# Mutational analysis of a nanobody directed at a DUF4249 family protein

The surface covered by the nanobody lies on a DUF4249 family protein from Bacteroidota, shown here as what may be a single domain. It is formed largely by loops, where a phenylalanine sits among charged side chains. All structures and binding effects described here are computed rather than measured, and they may be mistaken.

Target sequence: MKHYLIIFLSCFFISCDPEENDLGPNFIDPNPNDVEIRIKNKTSYLLDSVYINTSGGESLYGNLSLFERSSYSSFRFAYPIFNIKFKVAEKKFSYTPASYDGEEKIANGKYTLEISEIDTSAISFSYFLNED

Starting nanobody: QVQLVESGGGLVQAGGSLRLSCAASGYTSNILVIGWFRQAPGKEREGVAAMELSNGEILYADSVKGRFTISRDKGKNTVYLQMDSLKPEDTATYYCAAEIRLSGGDSEYQWGQGTQVTVSS

A model of the two together, with the target as the first chain:
């Protein structure tokens, strides 16, 4: 089980990024799109209309060829679980978290969401979020 | 740019074997994934087998597990598909394809021209 430990550090020791320093009339983006997520299709199926919603944003990745890896999309934030939708041969697949209670946002950075183990009879799949 | 050249297709009787080759040339250090896809007339293209080059991970379609084997000649940038116990259902155009790293973390697929495999009953 890969559980990413998200360490969110307050940056008062060494300047992390200049955006935390209020230098008079400066431009600070309070909700930067610093979580980047791409999809990797680890199946032999063509994934149609791949979509995710992280609560910090949503993205349409479109179609992913068999074994293909998408480009990154940017989100304001994400949890380790989130809404995933796609189709295989007109059959709809989805995962919707019941709630985000008890979940912590993942660290800013780049991630790959791996989709695997599709069962078109049971309408089920596995996924796994890896930090890049 | 990466160029992919397939060979080894042909006509074979059910139960027989074929070995497909895919020679990669050009900027081959940018290849992330290389593998085999197939498409039969009137059907969607489907993945057959692929290898992730960074870690050697291999994926097979369920329909070919135990019959097909993907392998790599590391020194020649050549990927093979050994196809054993062939069935008429395996009849298709087989494509070599590679996922190529681009700048900025993006990637794209490059495709070969395809080679025909026909399995007669």
């Amino acid at each position: 089980m890969k559980h990413y430990l998200i360490i969110f550090l307050s940056c008062f020791f060494i300047s992390c990024d200049p955006e935390e320093n209020d230098l008079g009339p400066n431009f600070i983006d309070p909700n930067p799109n610093d979580v980047e997520i791409r999809i990797k299709n680890k199946t032999s199926y063509l994934l149609d209309s791949v979509y995710i919603n992280t609560s910090g944003g949503e993205s349409l990745y479109g179609n992913l060829s068999l074994f293909e890896r998408s480009s990154y999309s940017s989100f304001r934030f994400a949890y380790p679980i989130f809404n995933i939708k796609f189709k295989v041969a007109e059959k709809k697949f989805s995962y919707t978290p019941a709630s985000y209670d008890g979940e912590e946002k993942i660290a800013n950075g780049k991630y790959t969401l791996e989709i695997s183990e599709i069962d078109t009879s049971a309408i089920s799949f596995s996924y796994f979020l890896n930090e890049d | 740019q990466v160029q992919l050249v397939e060979s080894g297709g042909g006509l074979v009787q059910a139960g027989g074997s074929l070995r497909l080759s895919c020679a990669a040339s050009g900027y081959t250090s940018n290849i992330l994934v290389i593998g085999w896809f197939r498409q039969a007339p009137g059907k969607e293209r489907e993945g057959v087998a692929a290898m992730e080059l960074s870690n050697g991970e291999i994926l097979y379609a369920d329909s070919v597990k135990g019959r097909f084997t993907i392998s790599r000649d590391k020194g020649k940038n050549t990927v093979y598909l050994q196809m054993d116990s062939l069935k008429p259902e395996d009849t298709a155009t087989y494509y070599c394809a590679a996922e190529i790293r681009l700048s900025g973390g993006d990637s794209e697929y490059q495709w070969g021209q395809g080679t025909q495999v026909t399995v007669s009953s």

Numbering runs sequentially along each chain and follows no antibody scheme. Mutations are always in the nanobody, and the residues they contact are the target's. Each mutant is compared with the parent sequence, meaning the best design so far.

## 1. Glu52Ser + Tyr109Lys

Glu52 in CDR2 forms a salt bridge with target Lys40, while Tyr109 in CDR3 hydrogen-bonds to the backbone of Phe67 and rests against Glu68. If both mutations are made, binding is predicted to be poorer. No reliable pose emerges. Losing the salt bridge is a plausible cause, but the two effects cannot be separated.

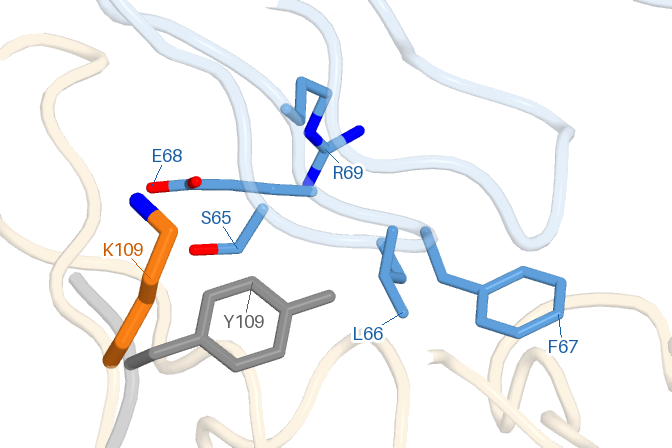
Tyr109Lys overlaid on the parent pose near target Phe67, Glu68 and Arg69, with the old side chain gray, the new one orange and target residues blue. Throughout, dashed lines are the polar contacts of just the one model drawn; the text counts only contacts that most of the models share.

## 2. Leu59Asp

Leu59 in CDR2 lies against target Lys42 and Phe67. The Leu59Asp variant is expected to bind less strongly. Its placement becomes uncertain, perhaps because a carboxylate is costly to bury beside an aromatic ring, even with a lysine nearby.

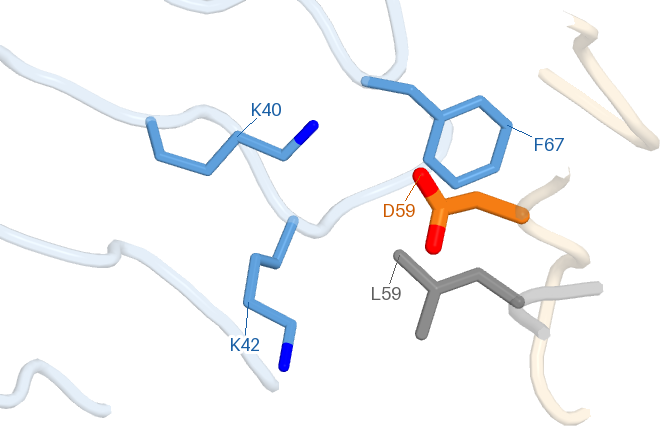
Leu59Asp with target Lys40, Lys42 and Phe67.

## 3. Glu57Lys + Ile100Val + Tyr109Arg

Glu57 in CDR2 pairs with target Lys42, Ile100 in CDR3 has no stable partner, and Tyr109 meets Phe67 and Glu68. Predicted binding strength is lower than for the parent sequence. The complex cannot be modelled with confidence. Reversing the charge opposite Lys42 could turn attraction into repulsion, although that mutation is not tested alone.

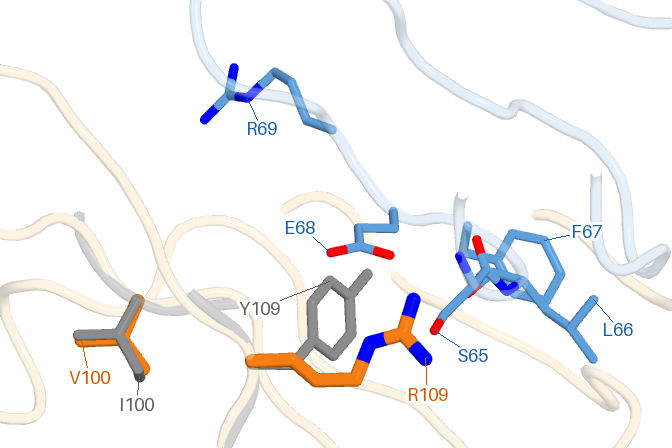
Tyr109Arg and Ile100Val overlaid on the parent pose, with target Ser65 to Arg69.

## 4. Tyr109Gly

This mutation removes the side chain that touches target Phe67 and Glu68. In the model, it makes little difference, and the parent is kept. Gly109 has no lasting contact, but the backbone of nanobody Gly105 gains a hydrogen bond to target Arg38, which may compensate. The tyrosine appears dispensable.

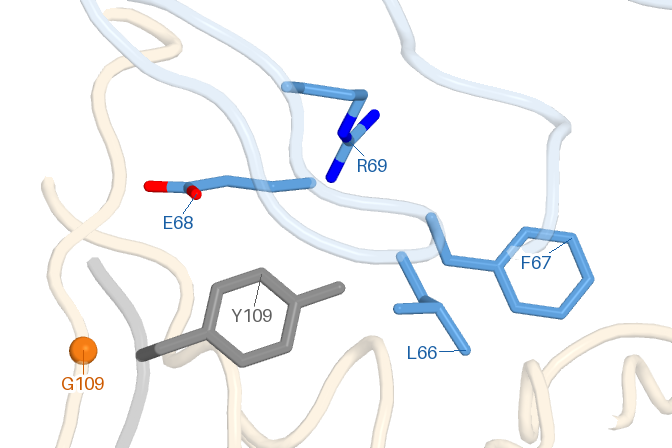
Tyr109Gly with target Leu66 to Arg69.

## 5. Tyr109Arg

Arginine alone now replaces the tyrosine beside target Phe67 and Glu68. Against the parent sequence, the predicted advantage goes to the variant, which becomes the new parent. Arg109 lies against Glu68, whose charge it complements. Target Arg69 also gains a salt bridge from nanobody Glu52 and a backbone hydrogen bond from Glu99. The loss in mutant 3 therefore probably arises from its other mutations.

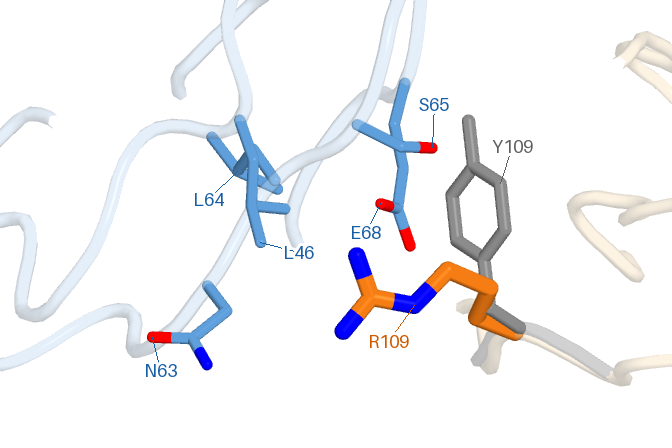
Tyr109Arg, with the earlier binder overlaid on the new pose, near target Leu64, Ser65 and Glu68.

## 6. Ile58Trp

Ile58 in CDR2 only grazes target Phe67. If Ile58Trp is made, binding is expected to be comparable, so the parent stands. The tryptophan finds no steady partner, suggesting that its bulk stays outside the interface.

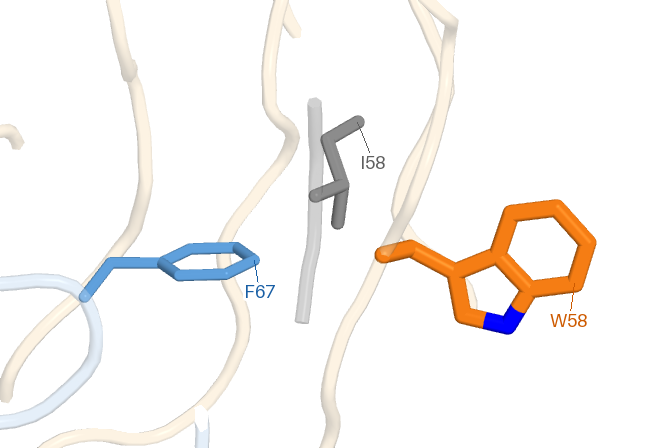
Ile58Trp with target Phe67.

## 7. Leu32Met + Ser107Asn

Leu32 in CDR1 brushes target Arg69, and Ser107 in CDR3 hydrogen-bonds to that residue's backbone. The variant is predicted to bind about as strongly and is not retained. Met32 keeps the marginal contact, while Asn107 trades the hydrogen bond for light contact with Arg38, Arg69 and Ser70. That bond seems inessential.

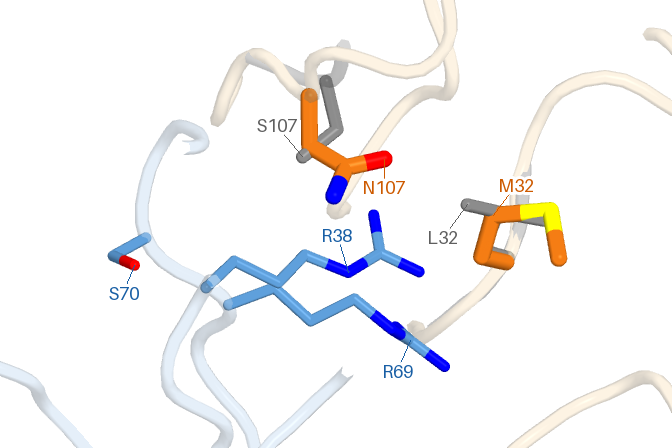
Ser107Asn and Leu32Met, with the parent overlaid on the new pose, near target Arg38, Arg69 and Ser70.

## 8. Ala50Ile + Glu52Leu + Asp106Met

Ala50 in CDR2 sits against target Leu66 and Phe67, Glu52 bridges Lys40 and Arg69, and Asp106 in CDR3 hydrogen-bonds to Ser71. Computed binding strength is far lower than for the parent sequence. No dependable pose remains. Isoleucine may crowd a tight space, and leucine cannot satisfy the basic residues, but neither effect is isolated.

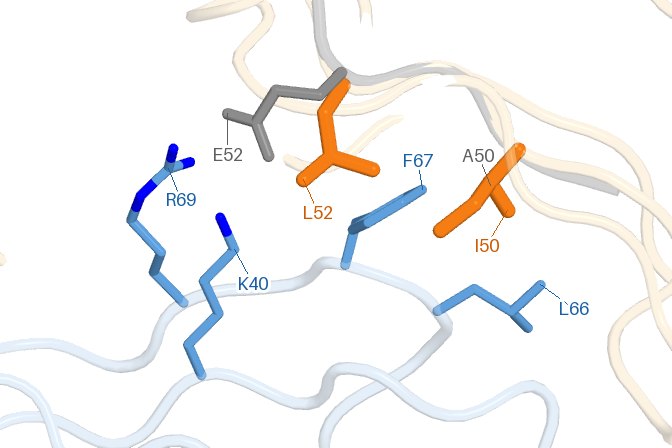
Glu52Leu and Ala50Ile overlaid on the parent pose, with target Lys40, Leu66, Phe67 and Arg69.

## 9. Glu99Leu + Asp106Lys

Glu99 in CDR3 contacts target Glu68 and Arg69, hydrogen-bonding to the latter's backbone, while Asp106 bonds to Ser71. The pair is predicted to be neutral and is set aside. Leu99 still meets Glu68, and Lys106 has no stable contact. Elsewhere, nanobody Phe37 reaches target Leu46, Glu52 settles against Phe67, and Ser107 hydrogen-bonds to Glu68. These gains may offset the losses, and neither acid seems essential.

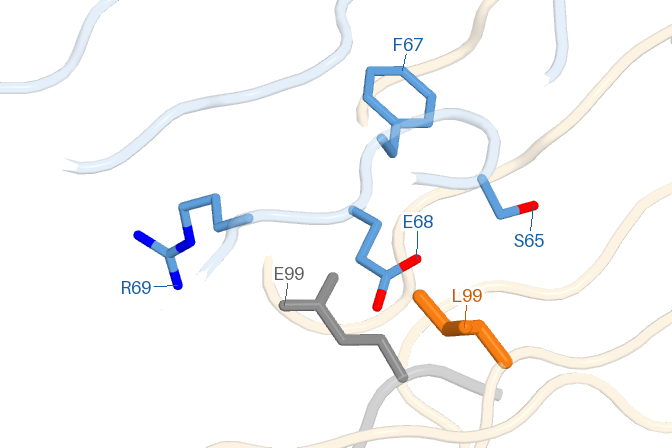
Glu99Leu with target Ser65, Phe67, Glu68 and Arg69.

## 10. Leu32Phe

Leu32 makes only glancing contact with target Arg69. Between Leu32Phe and the parent sequence, predicted binding favors the parent. The variant has no well-defined pose. Since flexible methionine is tolerated here, a rigid ring may be harder to accommodate.

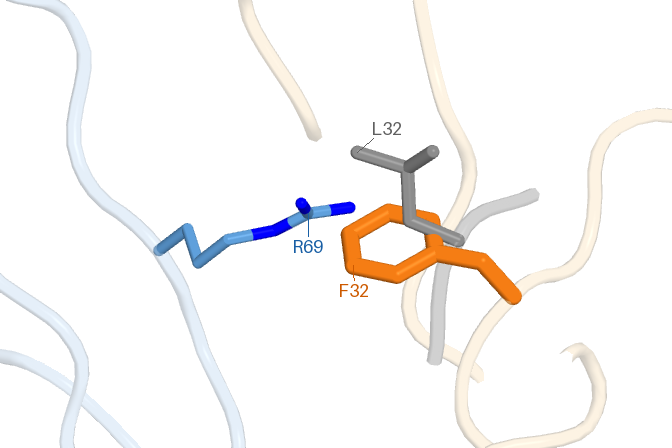
Leu32Phe with target Arg69.

## 11. Glu99Asp + Ser107Thr

Glu99 lies against target Glu68 and Arg69, and both it and Ser107 hydrogen-bond to the Arg69 backbone. If these mutations are made, binding is predicted to be better, and both are carried forward. The shorter Asp99 only skims Phe67, Glu68 and Arg69. Thr107 packs against Arg69, and nanobody Asp106 gains a hydrogen bond to the backbone of target Tyr72. Withdrawing an acid from Glu68 or adding threonine's methyl group could each help.

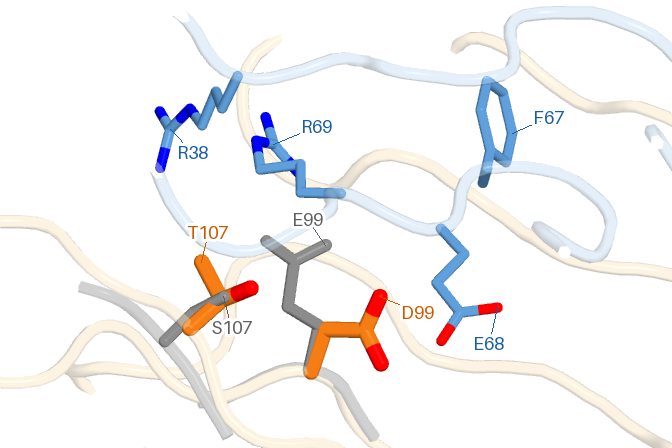
Glu99Asp and Ser107Thr, with the earlier binder overlaid on the new pose, near target Arg38, Phe67, Glu68 and Arg69.

## 12. Val33Ala + Glu52Phe

Val33 in CDR1 and Glu52 both lie against target Phe67, and Glu52 also pairs with Lys40 and Arg69. The variant is expected to bind much less strongly. It cannot be placed reliably, plausibly because it gives up both the salt bridges and valine's nonpolar packing.

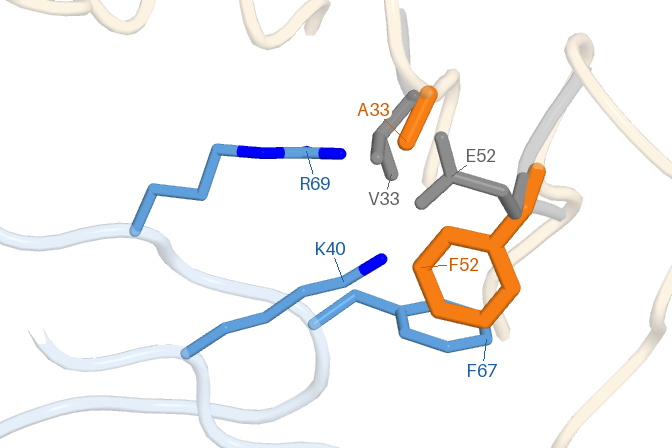
Glu52Phe and Val33Ala overlaid on the parent pose, with target Lys40, Phe67 and Arg69.

## 13. Leu32Asp + Ala50Ile + Gly104Tyr

Leu32 now rests on target Arg69, Ala50 meets Leu66 and Phe67, and the backbone of Gly104 in CDR3 hydrogen-bonds to Lys110. Modelled binding strength falls far below that of the parent sequence. The pose is unresolved. Ala50Ile also appears in mutant 8, which makes crowding there a reasonable suspicion without proving it.

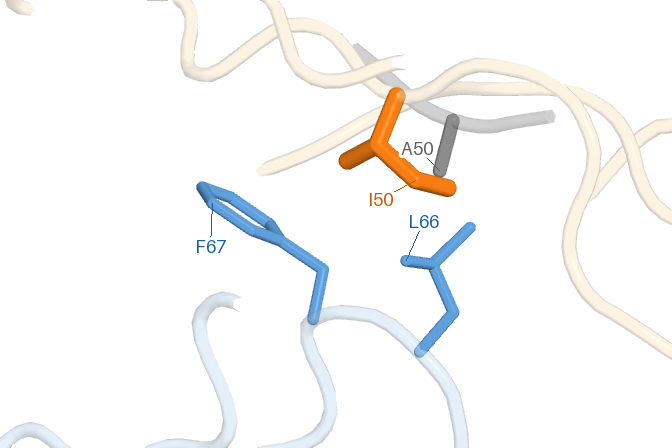
Ala50Ile with target Leu66 and Phe67.

## 14. Val33Phe

Val33 presses against the ring of target Phe67. Val33Phe is predicted to be a large setback. No credible pose is found, and with only one mutation the position is clearly implicated. A space that suits valine is probably too small for an aromatic ring.

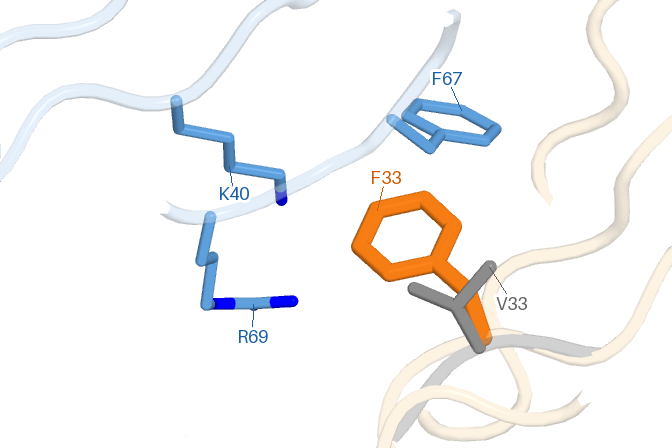
Val33Phe overlaid on the parent pose, with target Lys40, Phe67 and Arg69.

## 15. Ile34Val + Ile58Trp + Leu59Ala

Ile34 in CDR1 has no steady target contact, Ile58 grazes Phe67, and Leu59 lies against Lys42, Thr43 and Phe67. Compared with the parent sequence, the variant has a large predicted advantage, and all three mutations are adopted. Val34 and Trp58 add no contacts, while Ala59 keeps Thr43 and Phe67 but leaves Lys42. The backbone of nanobody Tyr60 gains a hydrogen bond to target Ser44, although Arg109 loses a salt bridge to Glu68.

A smaller, still nonpolar residue at 59 may let the backbone approach more closely. Ile58Trp alone is neutral on an earlier parent, but the individual contributions here remain unknown.

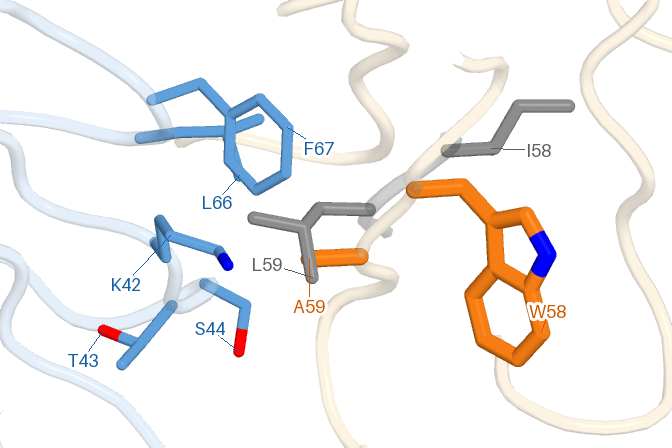
Leu59Ala and Ile58Trp with target Lys42, Thr43, Ser44 and Phe67.

## 16. Met51Phe + Gly105Thr

Met51 in CDR2 brushes target Phe67, and the backbone of Gly105 in CDR3 hydrogen-bonds to Arg38. If both are replaced, binding is predicted to be far poorer. Phe51 remains marginal, while Thr105 keeps the backbone bond and adds packing and a hydrogen bond with Tyr72. However, nanobody Ala59 loses target Thr43, and Asp106 loses Ser71. These contacts scarcely explain so large a decline, and strain within the nanobody is one possibility.

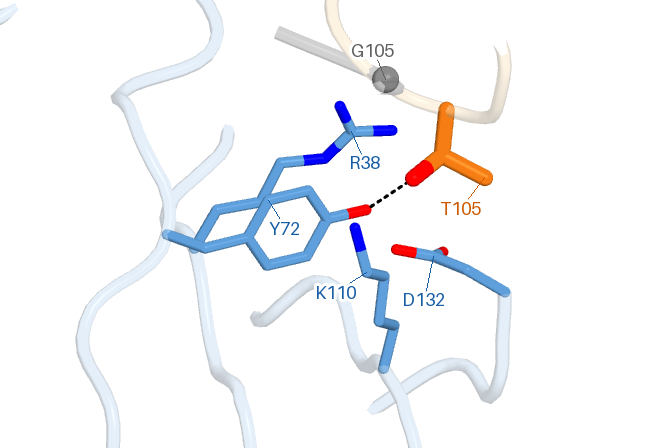
Gly105Thr with target Arg38, Tyr72, Lys110 and Asp132.

## 17. Trp58Tyr + Gly104Arg

Trp58 skims target Phe67, and Gly104 bonds to Lys110 through its backbone. The variant is expected to bind about as strongly, so the parent is retained. Both contacts persist, though nanobody Asp106 no longer rests on target Ser71. A backbone bond needs no particular side chain, which may explain why arginine is tolerated.

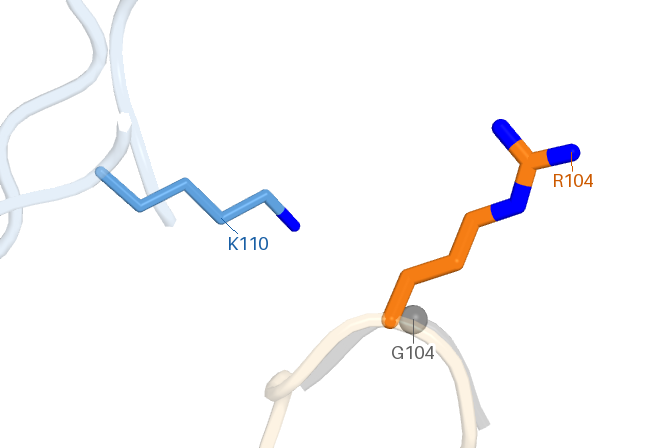
Gly104Arg with target Lys110.

## The resulting design

The best design is mutant 15, which carries Ile34Val + Ile58Trp + Leu59Ala + Glu99Asp + Ser107Thr + Tyr109Arg. It is predicted to bind far better than the starting nanobody, with a confidently modelled interface.

Final nanobody: QVQLVESGGGLVQAGGSLRLSCAASGYTSNILVVGWFRQAPGKEREGVAAMELSNGEWAYADSVKGRFTISRDKGKNTVYLQMDSLKPEDTATYYCAADIRLSGGDTERQWGQGTQVTVSS

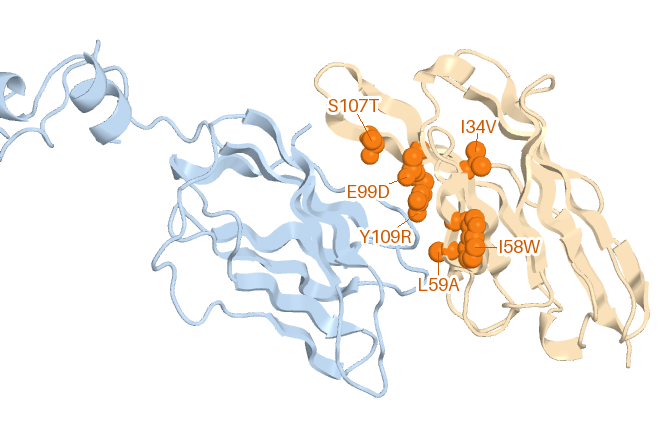
The final complex, with the target pale blue, the nanobody pale orange and side chains that differ from the start as orange spheres.

## What the target asks of a binder

The predictions favor compact nonpolar side chains around target Phe67, supplied by nanobody Val33, Ala50 and Ala59, with framework Phe37 against neighboring target Leu66. They also favor acids facing the basic residues: nanobody Glu52 pairs with Lys40 and Arg69, and Glu57 with Lys42. Every mutant replacing either glutamate fares worse, although each carries other mutations.

In CDR3, arginine is preferred at 109, where it lies against target Glu68 and hydrogen-bonds to Ser65 and the Leu66 backbone. Asp99 and Thr107 are favored as a pair, with Thr107 joining Leu32 against target Arg69. At the edges, the backbones of nanobody residues 60, 104 and 105 bond to target Ser44, Lys110 and Arg38, respectively, and framework Asp62 bonds to Tyr45. Positions 58, 104 and 106 tolerate some variation.

The predictions argue against phenylalanine at 32 or 33 and aspartate at 59. On less direct evidence, they also discourage enlarging Ala50, removing the CDR2 acids, and combining Met51Phe with Gly105Thr.